A binder to this site has to cover a largely helical surface where aromatic and aliphatic side chains lie among charged and polar ones. Covering the greasy groups sheds water favorably, but each polar group buried along with them needs a new partner. The target is a DUF4180 domain-containing protein from Kribbella, and the binder is a 68-residue minibinder that meets it with two helices.

Target sequence: MTDQVVKYGGHVVVAVSPDGPPIKTDQDVVDLIASHYYDEVEWFALPVERLDDAFFGLSSRIAGDIVQRFVMYGHQLAIVGDISHHLADSSNLRAFVDEANRGRQVWFLPDLTTLTERLSA

Starting binder: SREERAALWIRLAEPAFRVIAPILEEARRELREASGGRMTEEEIEEELFLLRIRLLRRVGRTLDRVVQ

The two are predicted to dock like this:
């Protein structure tokens, strides 16, 4: 499978392929953004399959590094998929997800349909 | 224009986001002291993570307003 570039309500979204190595370093984020340079991407929808469990362990700093890199490049990020088992294990992760979802830089959503509904409203 | 706003964002982002690391480092030191060494490094990093996300949102909102 490959990344899909689509529009939802005038927003350009890259639905990142679930196939491929984990996205975990600044360079991984830079490479992803660069591969879509000409697509004028607003949102990257990153499936949870592309993230190691370490992303959800907040002491690793991986989530902070990844989110910060997308934000610094002016892109919004949606993490898409079922993370309920991670949320059960960490109150700090629950607080993070709640805080992120109230903003406009990073969202944690169950699926791509939820993202498209939010962007179309 | 959208292109002009995106270019301005990129130019301003690095200096704007540079402030976050020293704020977190000072907060880390204060949390260690206030806890009297009772928190593990893992616990400290977990507590700081929400602060990091709030800082990222604040800087991002400010940049968004500046480039409008």
């Amino acid at each position: 499978m490959t990344d899909q570039v689509v529009k939802y309500g005038g927003h350009v979204v890259v639905a990142v392929s679930p196939d491929g190595p984990p996205i975990k370093t600044d360079q991984d984020v830079v490479d992803l953004i660069a591969s879509h340079y000409y697509d004028e991407v607003e949102w990257f929808a990153l499936p949870v399959e592309r993230l190691d469990d370490a992303f959800f362990g907040l002491s690793s700093r991986i989530a902070g590094d990844i989110v910060q890199r997308f934000v610094m490049y002016g892109h919004q990020l949606a993490i898409v998929g079922d993370i309920s088992h991670h949320l059960a294990d960490s109150s700090n992760l629950r607080a993070f997800v709640d805080e992120a979802n109230r903003g406009r830089q990073v969202w944690f959503l169950p699926d791509l349909t939820t993202l498209t509904e939010r962007l179309s409203a | 224009s959208r292109e002009e706003r995106a270019a301005l964002w990129i130019r301003l982002a690095e200096p704007a986001f540079r402030v976050i690391a020293p704020i977190l480092e000072e907060a880390r030191r204060e949390l260690r002291e206030a806890s009297g060494g009772r928190m593990t490094e893992e616990e400290i990093e977990e507590e700081l993570f929400l602060l990091r996300i709030r800082l990222l949102r604040r800087v991002g909102r400010t940049l968004d307003r500046v480039v409008q």

All structures and outcomes here are computed, and no affinity has been measured. Each round makes substitutions in the template, the best design so far, and is compared with it.

## Round 1: E42Q

Predicted binding to the target after E42Q is unchanged. Binder E42, in helix 2, rests against target S59, and glutamine does the same. The side chains are similar in size, so this contact probably does not need the charge. The starting design remains the template.

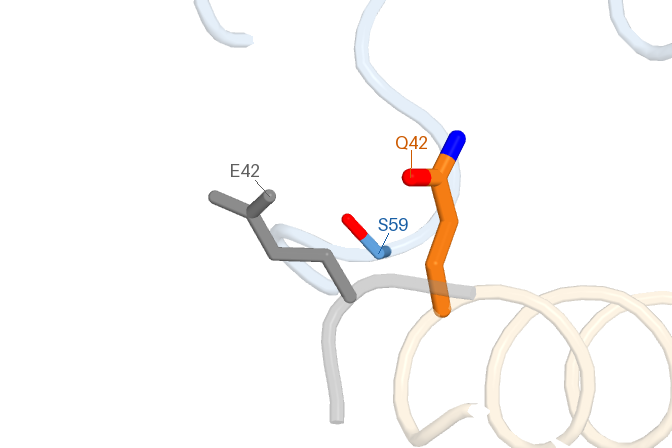
E42Q beside target S59, with the old side chain in gray, the new one in orange and target residues in blue. The close-ups each come from a single predicted structure, whose polar contacts are dashed; the description keeps to bonds found in a majority of the models.

## Round 2: D64Q

D64Q appears inconsequential for predicted binding. Binder D64, late in helix 2, has no lasting contact with the target, and the longer glutamine only grazes target Q76. Elsewhere, binder E3 is no longer close to the like charge of target E40, without evident benefit. The substitution is dropped.

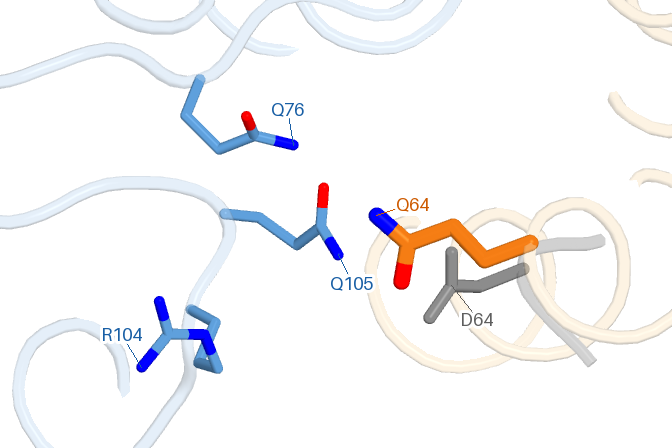
D64Q with target Q76, R104 and Q105.

## Round 3: E47L

The E47L variant's computed affinity seems the same as the template's. Binder E47, in helix 2, brushes target N92, while leucine finds no stable partner. So faint a contact apparently costs little to lose. E47 stays.

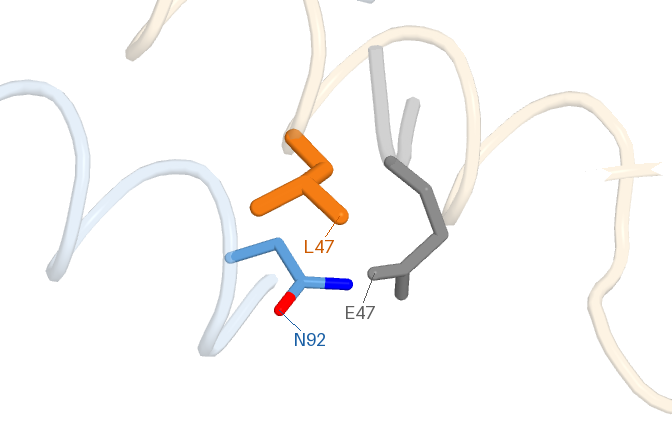
E47L near target N92.

## Round 4: E45Y+D64P

Introducing E45Y+D64P is predicted to lower binding. In the template, binder E45 lies against target S59 and forms a salt bridge with target R61, while binder D64 is free of the target. The variant cannot be placed reliably, so its contacts are unknown. Tyrosine removes the charge that pairs with R61, and proline may distort helix 2; either could be responsible. Neither is kept.

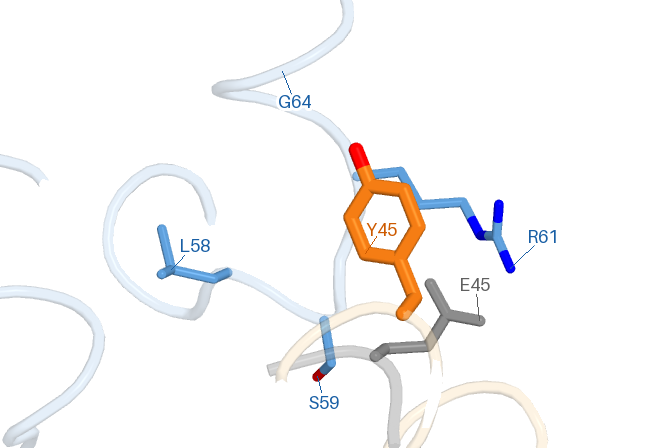
E45Y with target L58, S59, R61 and G64.

## Round 5: E45A

The E45A variant is a weaker predicted binder than the template. Again the complex has no dependable model, but this time position 45 alone has changed. Alanine suits a helix, so the likely cause is the loss of glutamate's contacts with target R61 and S59. Tyrosine also lacks the negative charge, which fits this reading. E45 stays.

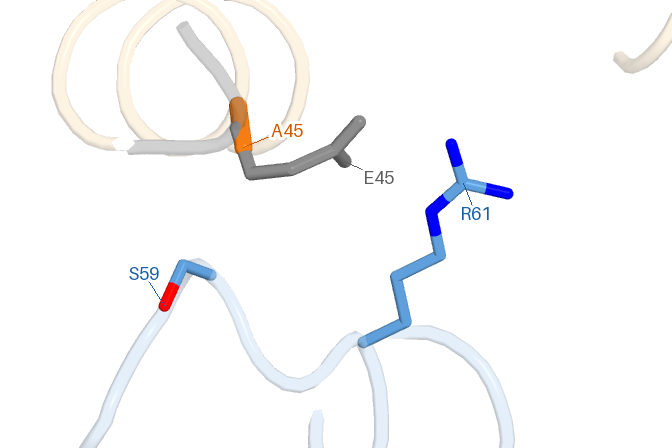
E45A with target S59 and R61.

## Round 6: E14R+A16G

After E14R+A16G, the binder is expected to lose affinity relative to the template. Both positions are in helix 1, where E14 skims target M72 and A16 makes no persistent target contact. The variant's placement is uncertain, and these slight contacts do not explain the loss. Glycine may loosen the helix, or the charge reversal may be unfavorable. Both substitutions are discarded.

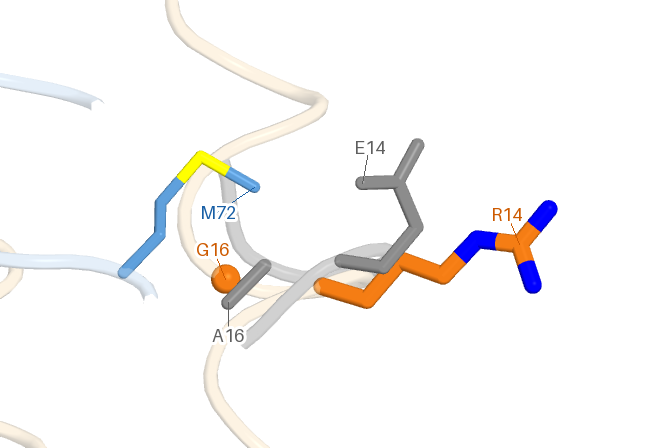
E14R+A16G with target M72.

## Round 7: D64E

Modelled binding after D64E is about the same. Unlike aspartate, the longer glutamate reaches from helix 2 to form a salt bridge with target R104 and a hydrogen bond with target Q105. At the edge of an interface, such bonds may barely repay the water and mobility they cost. The template keeps D64.

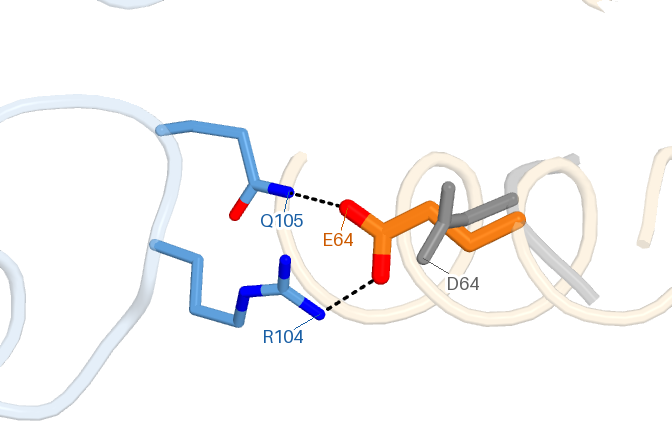
D64E with target R104 and Q105.

## Round 8: G60A

G60A appears beneficial to predicted binding. Binder G60, in helix 2, hardly reaches target Q105, whereas alanine packs against it. The methyl group probably fills a small gap, and alanine also favors a helix more than glycine does. This variant becomes the template.

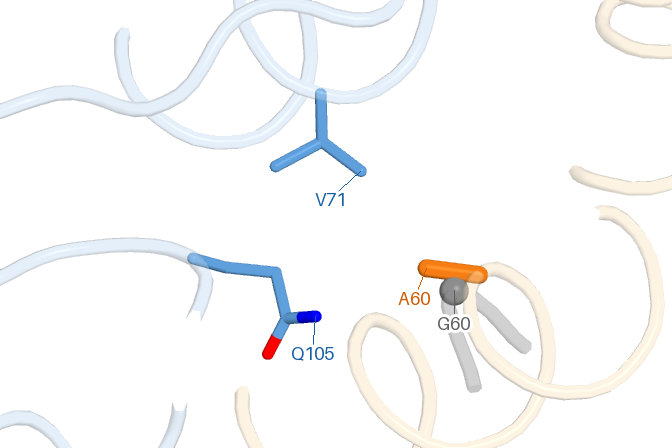
G60A with target V71 and Q105.

## Round 9: F17W+F49L

The F17W+F49L variant seemingly matches the template in computed affinity. In helix 1, F17 lies on target V71 and M72, and tryptophan shifts to Q68 and M72. In helix 2, F49 covers target L58, A63, G64 and F96, of which leucine retains only F96. Binder R2 and E46 gain contacts with target E40 and N92, respectively. Either the broad footprint of F49 is dispensable or the changes offset each other. Neither is carried forward.

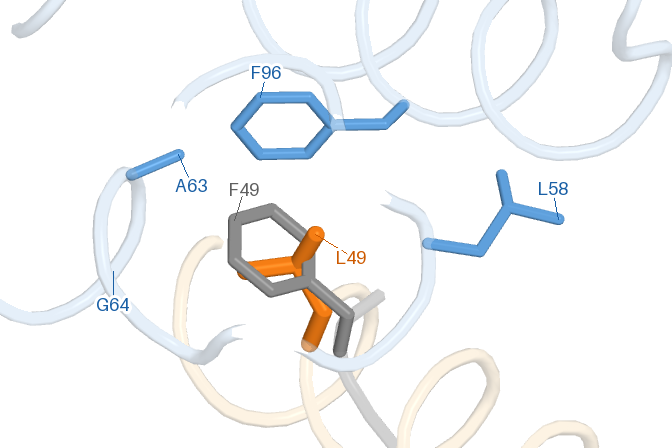
F49L with target L58, A63, G64 and F96.

## Round 10: W9R

Introducing W9R is expected to leave binding intact. Binder W9, in helix 1, hydrogen-bonds to the backbone of target V71 and M72 and packs against target G74. Arginine preserves the hydrogen bonding but loses the G74 contact. Both side chains carry NH donors suited to backbone carbonyls, which may explain the even exchange. The template is unchanged.

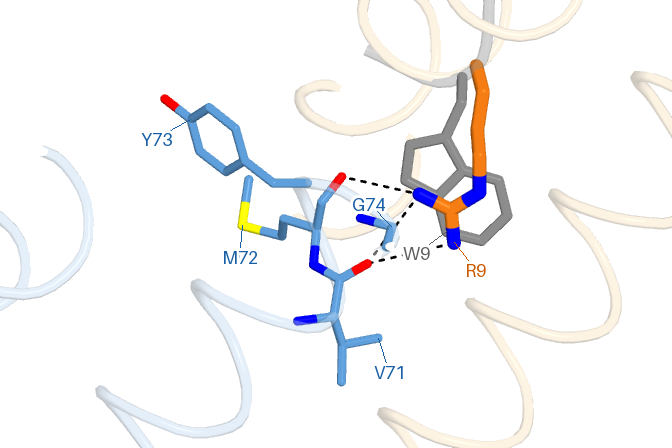
W9R with target V71, M72, Y73 and G74.

## Round 11: R52M

The R52M variant is a far weaker predicted binder than the template. Binder R52, in helix 2, lies over target G64, forms a salt bridge with D65 and hydrogen-bonds to Q68. Methionine keeps only the G64 contact, and a new contact between binder E46 and target N92 does not compensate. The charged, hydrogen-bonding tip of arginine is probably what matters, since a long nonpolar chain cannot satisfy D65 or Q68. R52 stays.

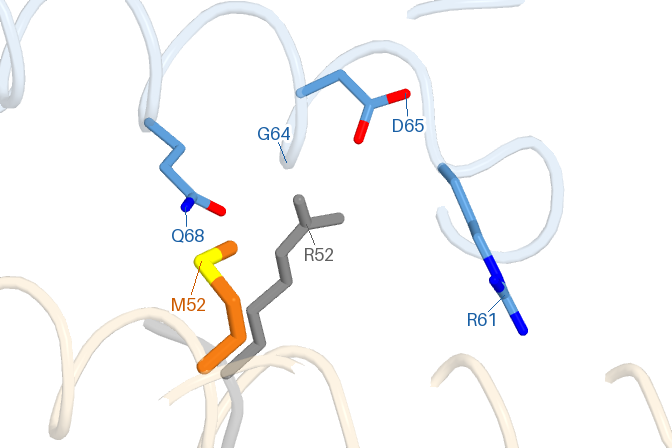
R52M with target R61, G64, D65 and Q68.

## Round 12: F49Q+R57F

After F49Q+R57F, the binder shows a large predicted gain in affinity over the template. The pair moves an aromatic ring two turns along helix 2. At position 57, arginine's salt bridge with target E99 gives way to phenylalanine packing against target F96, E99, A100, Q105 and V106. At position 49, glutamine keeps target L58, gives up A63, G64 and F96, and picks up R61.

Nearby, binder E46 and L50 now touch target N92, and binder E47 hydrogen-bonds to it. Binder E42 leaves target S59, and L50 leaves target E99. Burying the new ring against a partly hydrophobic patch is a plausible source of the gain, but neither substitution is tested alone. Both enter the template.

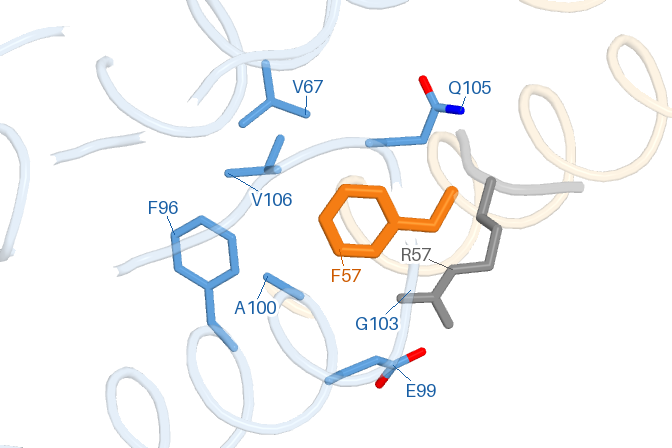
R57F with target V67, F96, E99, A100, G103, Q105 and V106.

## Round 13: R38G

Predicted binding after R38G is essentially unchanged. Position 38 is in the loop between the binder's helices, and neither arginine nor glycine engages the target. The loop apparently tolerates losing this side chain. The template retains R38.

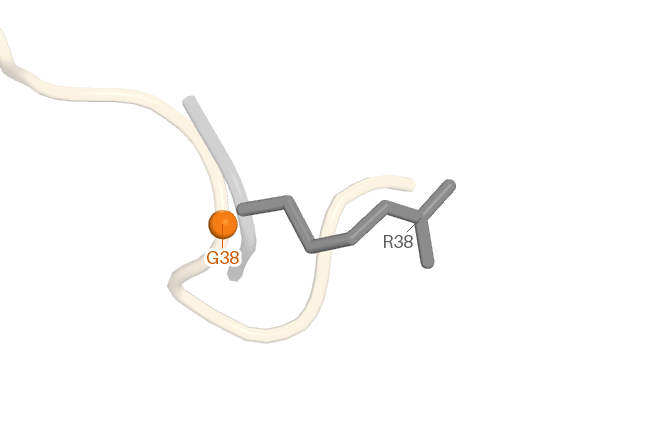
R38G, with no target residue close enough to be drawn.

## Round 14: P22E

P22E appears to benefit modelled binding. Neither residue at this helix 1 position has a stable target contact, although binder R2 newly packs against target E40. Any effect is presumably indirect: replacing proline restores a backbone NH and may regularize the helix, changing how its N-terminal end meets the target. P22E joins the template.

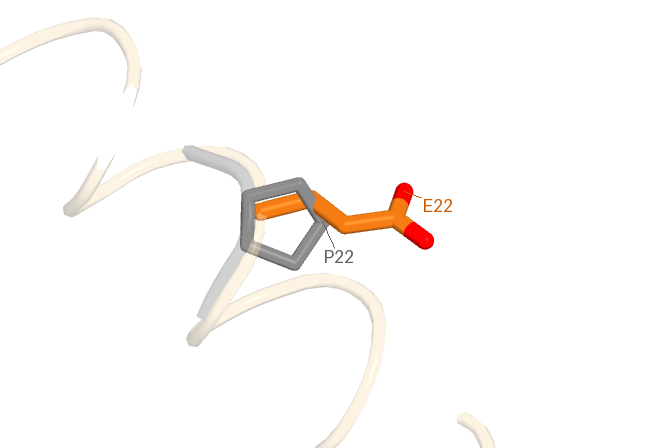
P22E, with no target residue near enough to be shown.

## Round 15: E3R

The E3R variant's predicted affinity seems level with the template's. At the start of helix 1, glutamate and arginine alike only graze target Y37. With so little contact, the sign of the charge seems to matter little in this template. E3 stays.

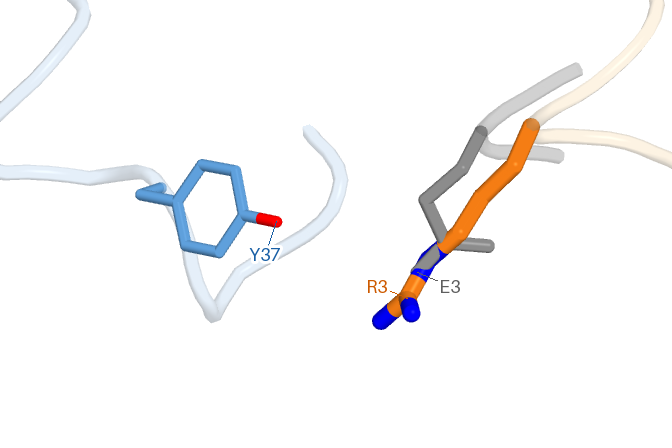
E3R beside target Y37.

## Round 16: W9R

Introducing W9R into the current template is predicted to raise binding. Arginine again hydrogen-bonds to the backbone of target V71 and M72, and this time it also preserves tryptophan's contact with G74. Binder R2 trades a salt bridge with target E40 for packing on target Y37 and a hydrogen bond to its backbone. Binder E3 also hydrogen-bonds to Y37.

The same substitution is neutral in round 10, before F49Q+R57F and P22E. Those changes may position helix 1 so that arginine and the N-terminal residues can engage together. W9R is carried forward.

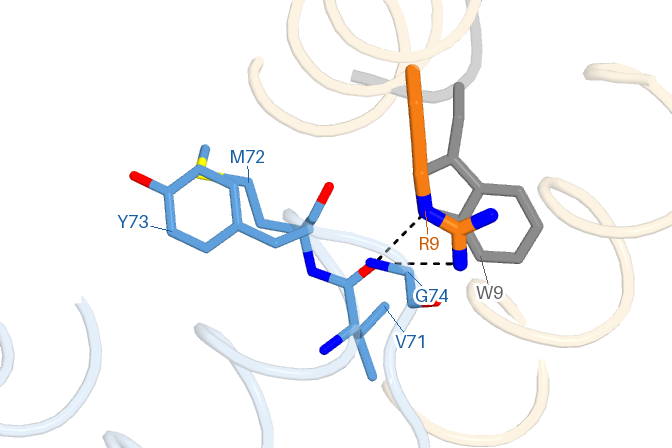
W9R in the current template, with target V71, M72, Y73 and G74.

## Round 17: I10L

The I10L variant is no different from the template in predicted binding. Both isomers pack from helix 1 against target M72 and Y73, while binder E14 loses its contact with M72 in the variant. This hydrophobic spot seems to accept either branching pattern. I10 stays.

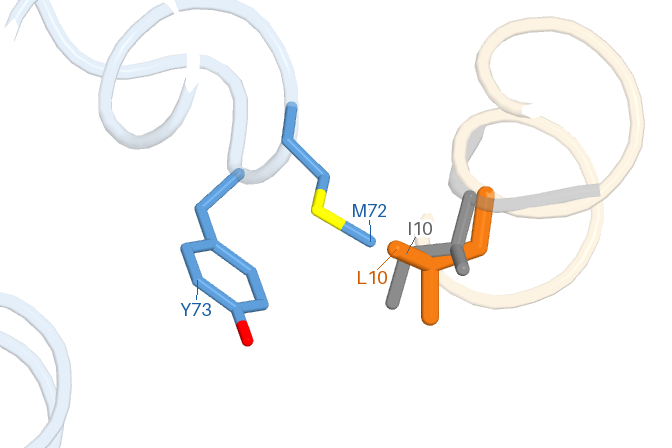
I10L with target M72 and Y73.

## The final design

The best design overall is the round 16 variant, W9R+P22E+F49Q+R57F+G60A relative to the start. Its interface is confidently modelled, and it is predicted to bind far better than the starting design.

Final binder: SREERAALRIRLAEPAFRVIAEILEEARRELREASGGRMTEEEIEEELQLLRIRLLFRVARTLDRVVQ

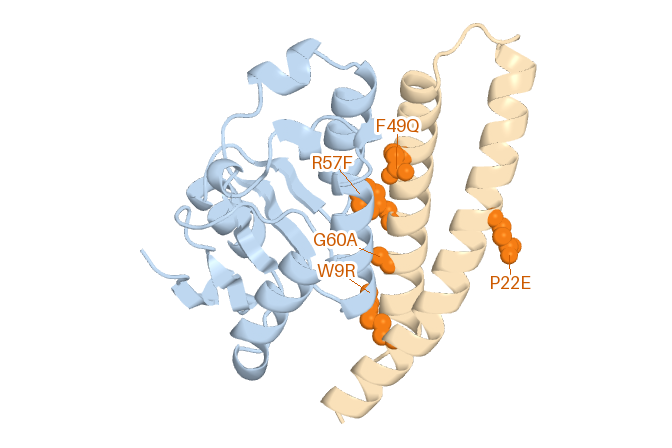
The final complex, with the target in pale blue, the binder in pale orange and side chains that differ from the start as orange spheres.

## What the target wants

The predictions favor a helix 2 that combines specific charge pairs with nonpolar packing. Binder position 52 calls for arginine facing target D65 and Q68, and position 45 for glutamate facing target R61. Phenylalanine at 57, favored together with glutamine at 49, sits against target V67, A100, Q105 and V106 in the final model, and alanine at 60 fits against target V71 and Q105. Binder L50, I53 and L56 extend the packing, and R54 pairs with target E99, though none of these is varied.

On helix 1, the models favor a hydrogen-bond donor at 9 for the backbone of target V71 and M72, with arginine ahead only in the later template. Hydrophobic side chains at 10 and 17 cover the surface around target M72, and glutamate is preferred to proline at 22.

The predictions argue against removing the charges at binder 45 and 52, and against the combination E14R+A16G. The substitutions tried singly at binder 3, 38, 42 and 47 bring no computed gain, and neither does a new peripheral salt bridge from position 64.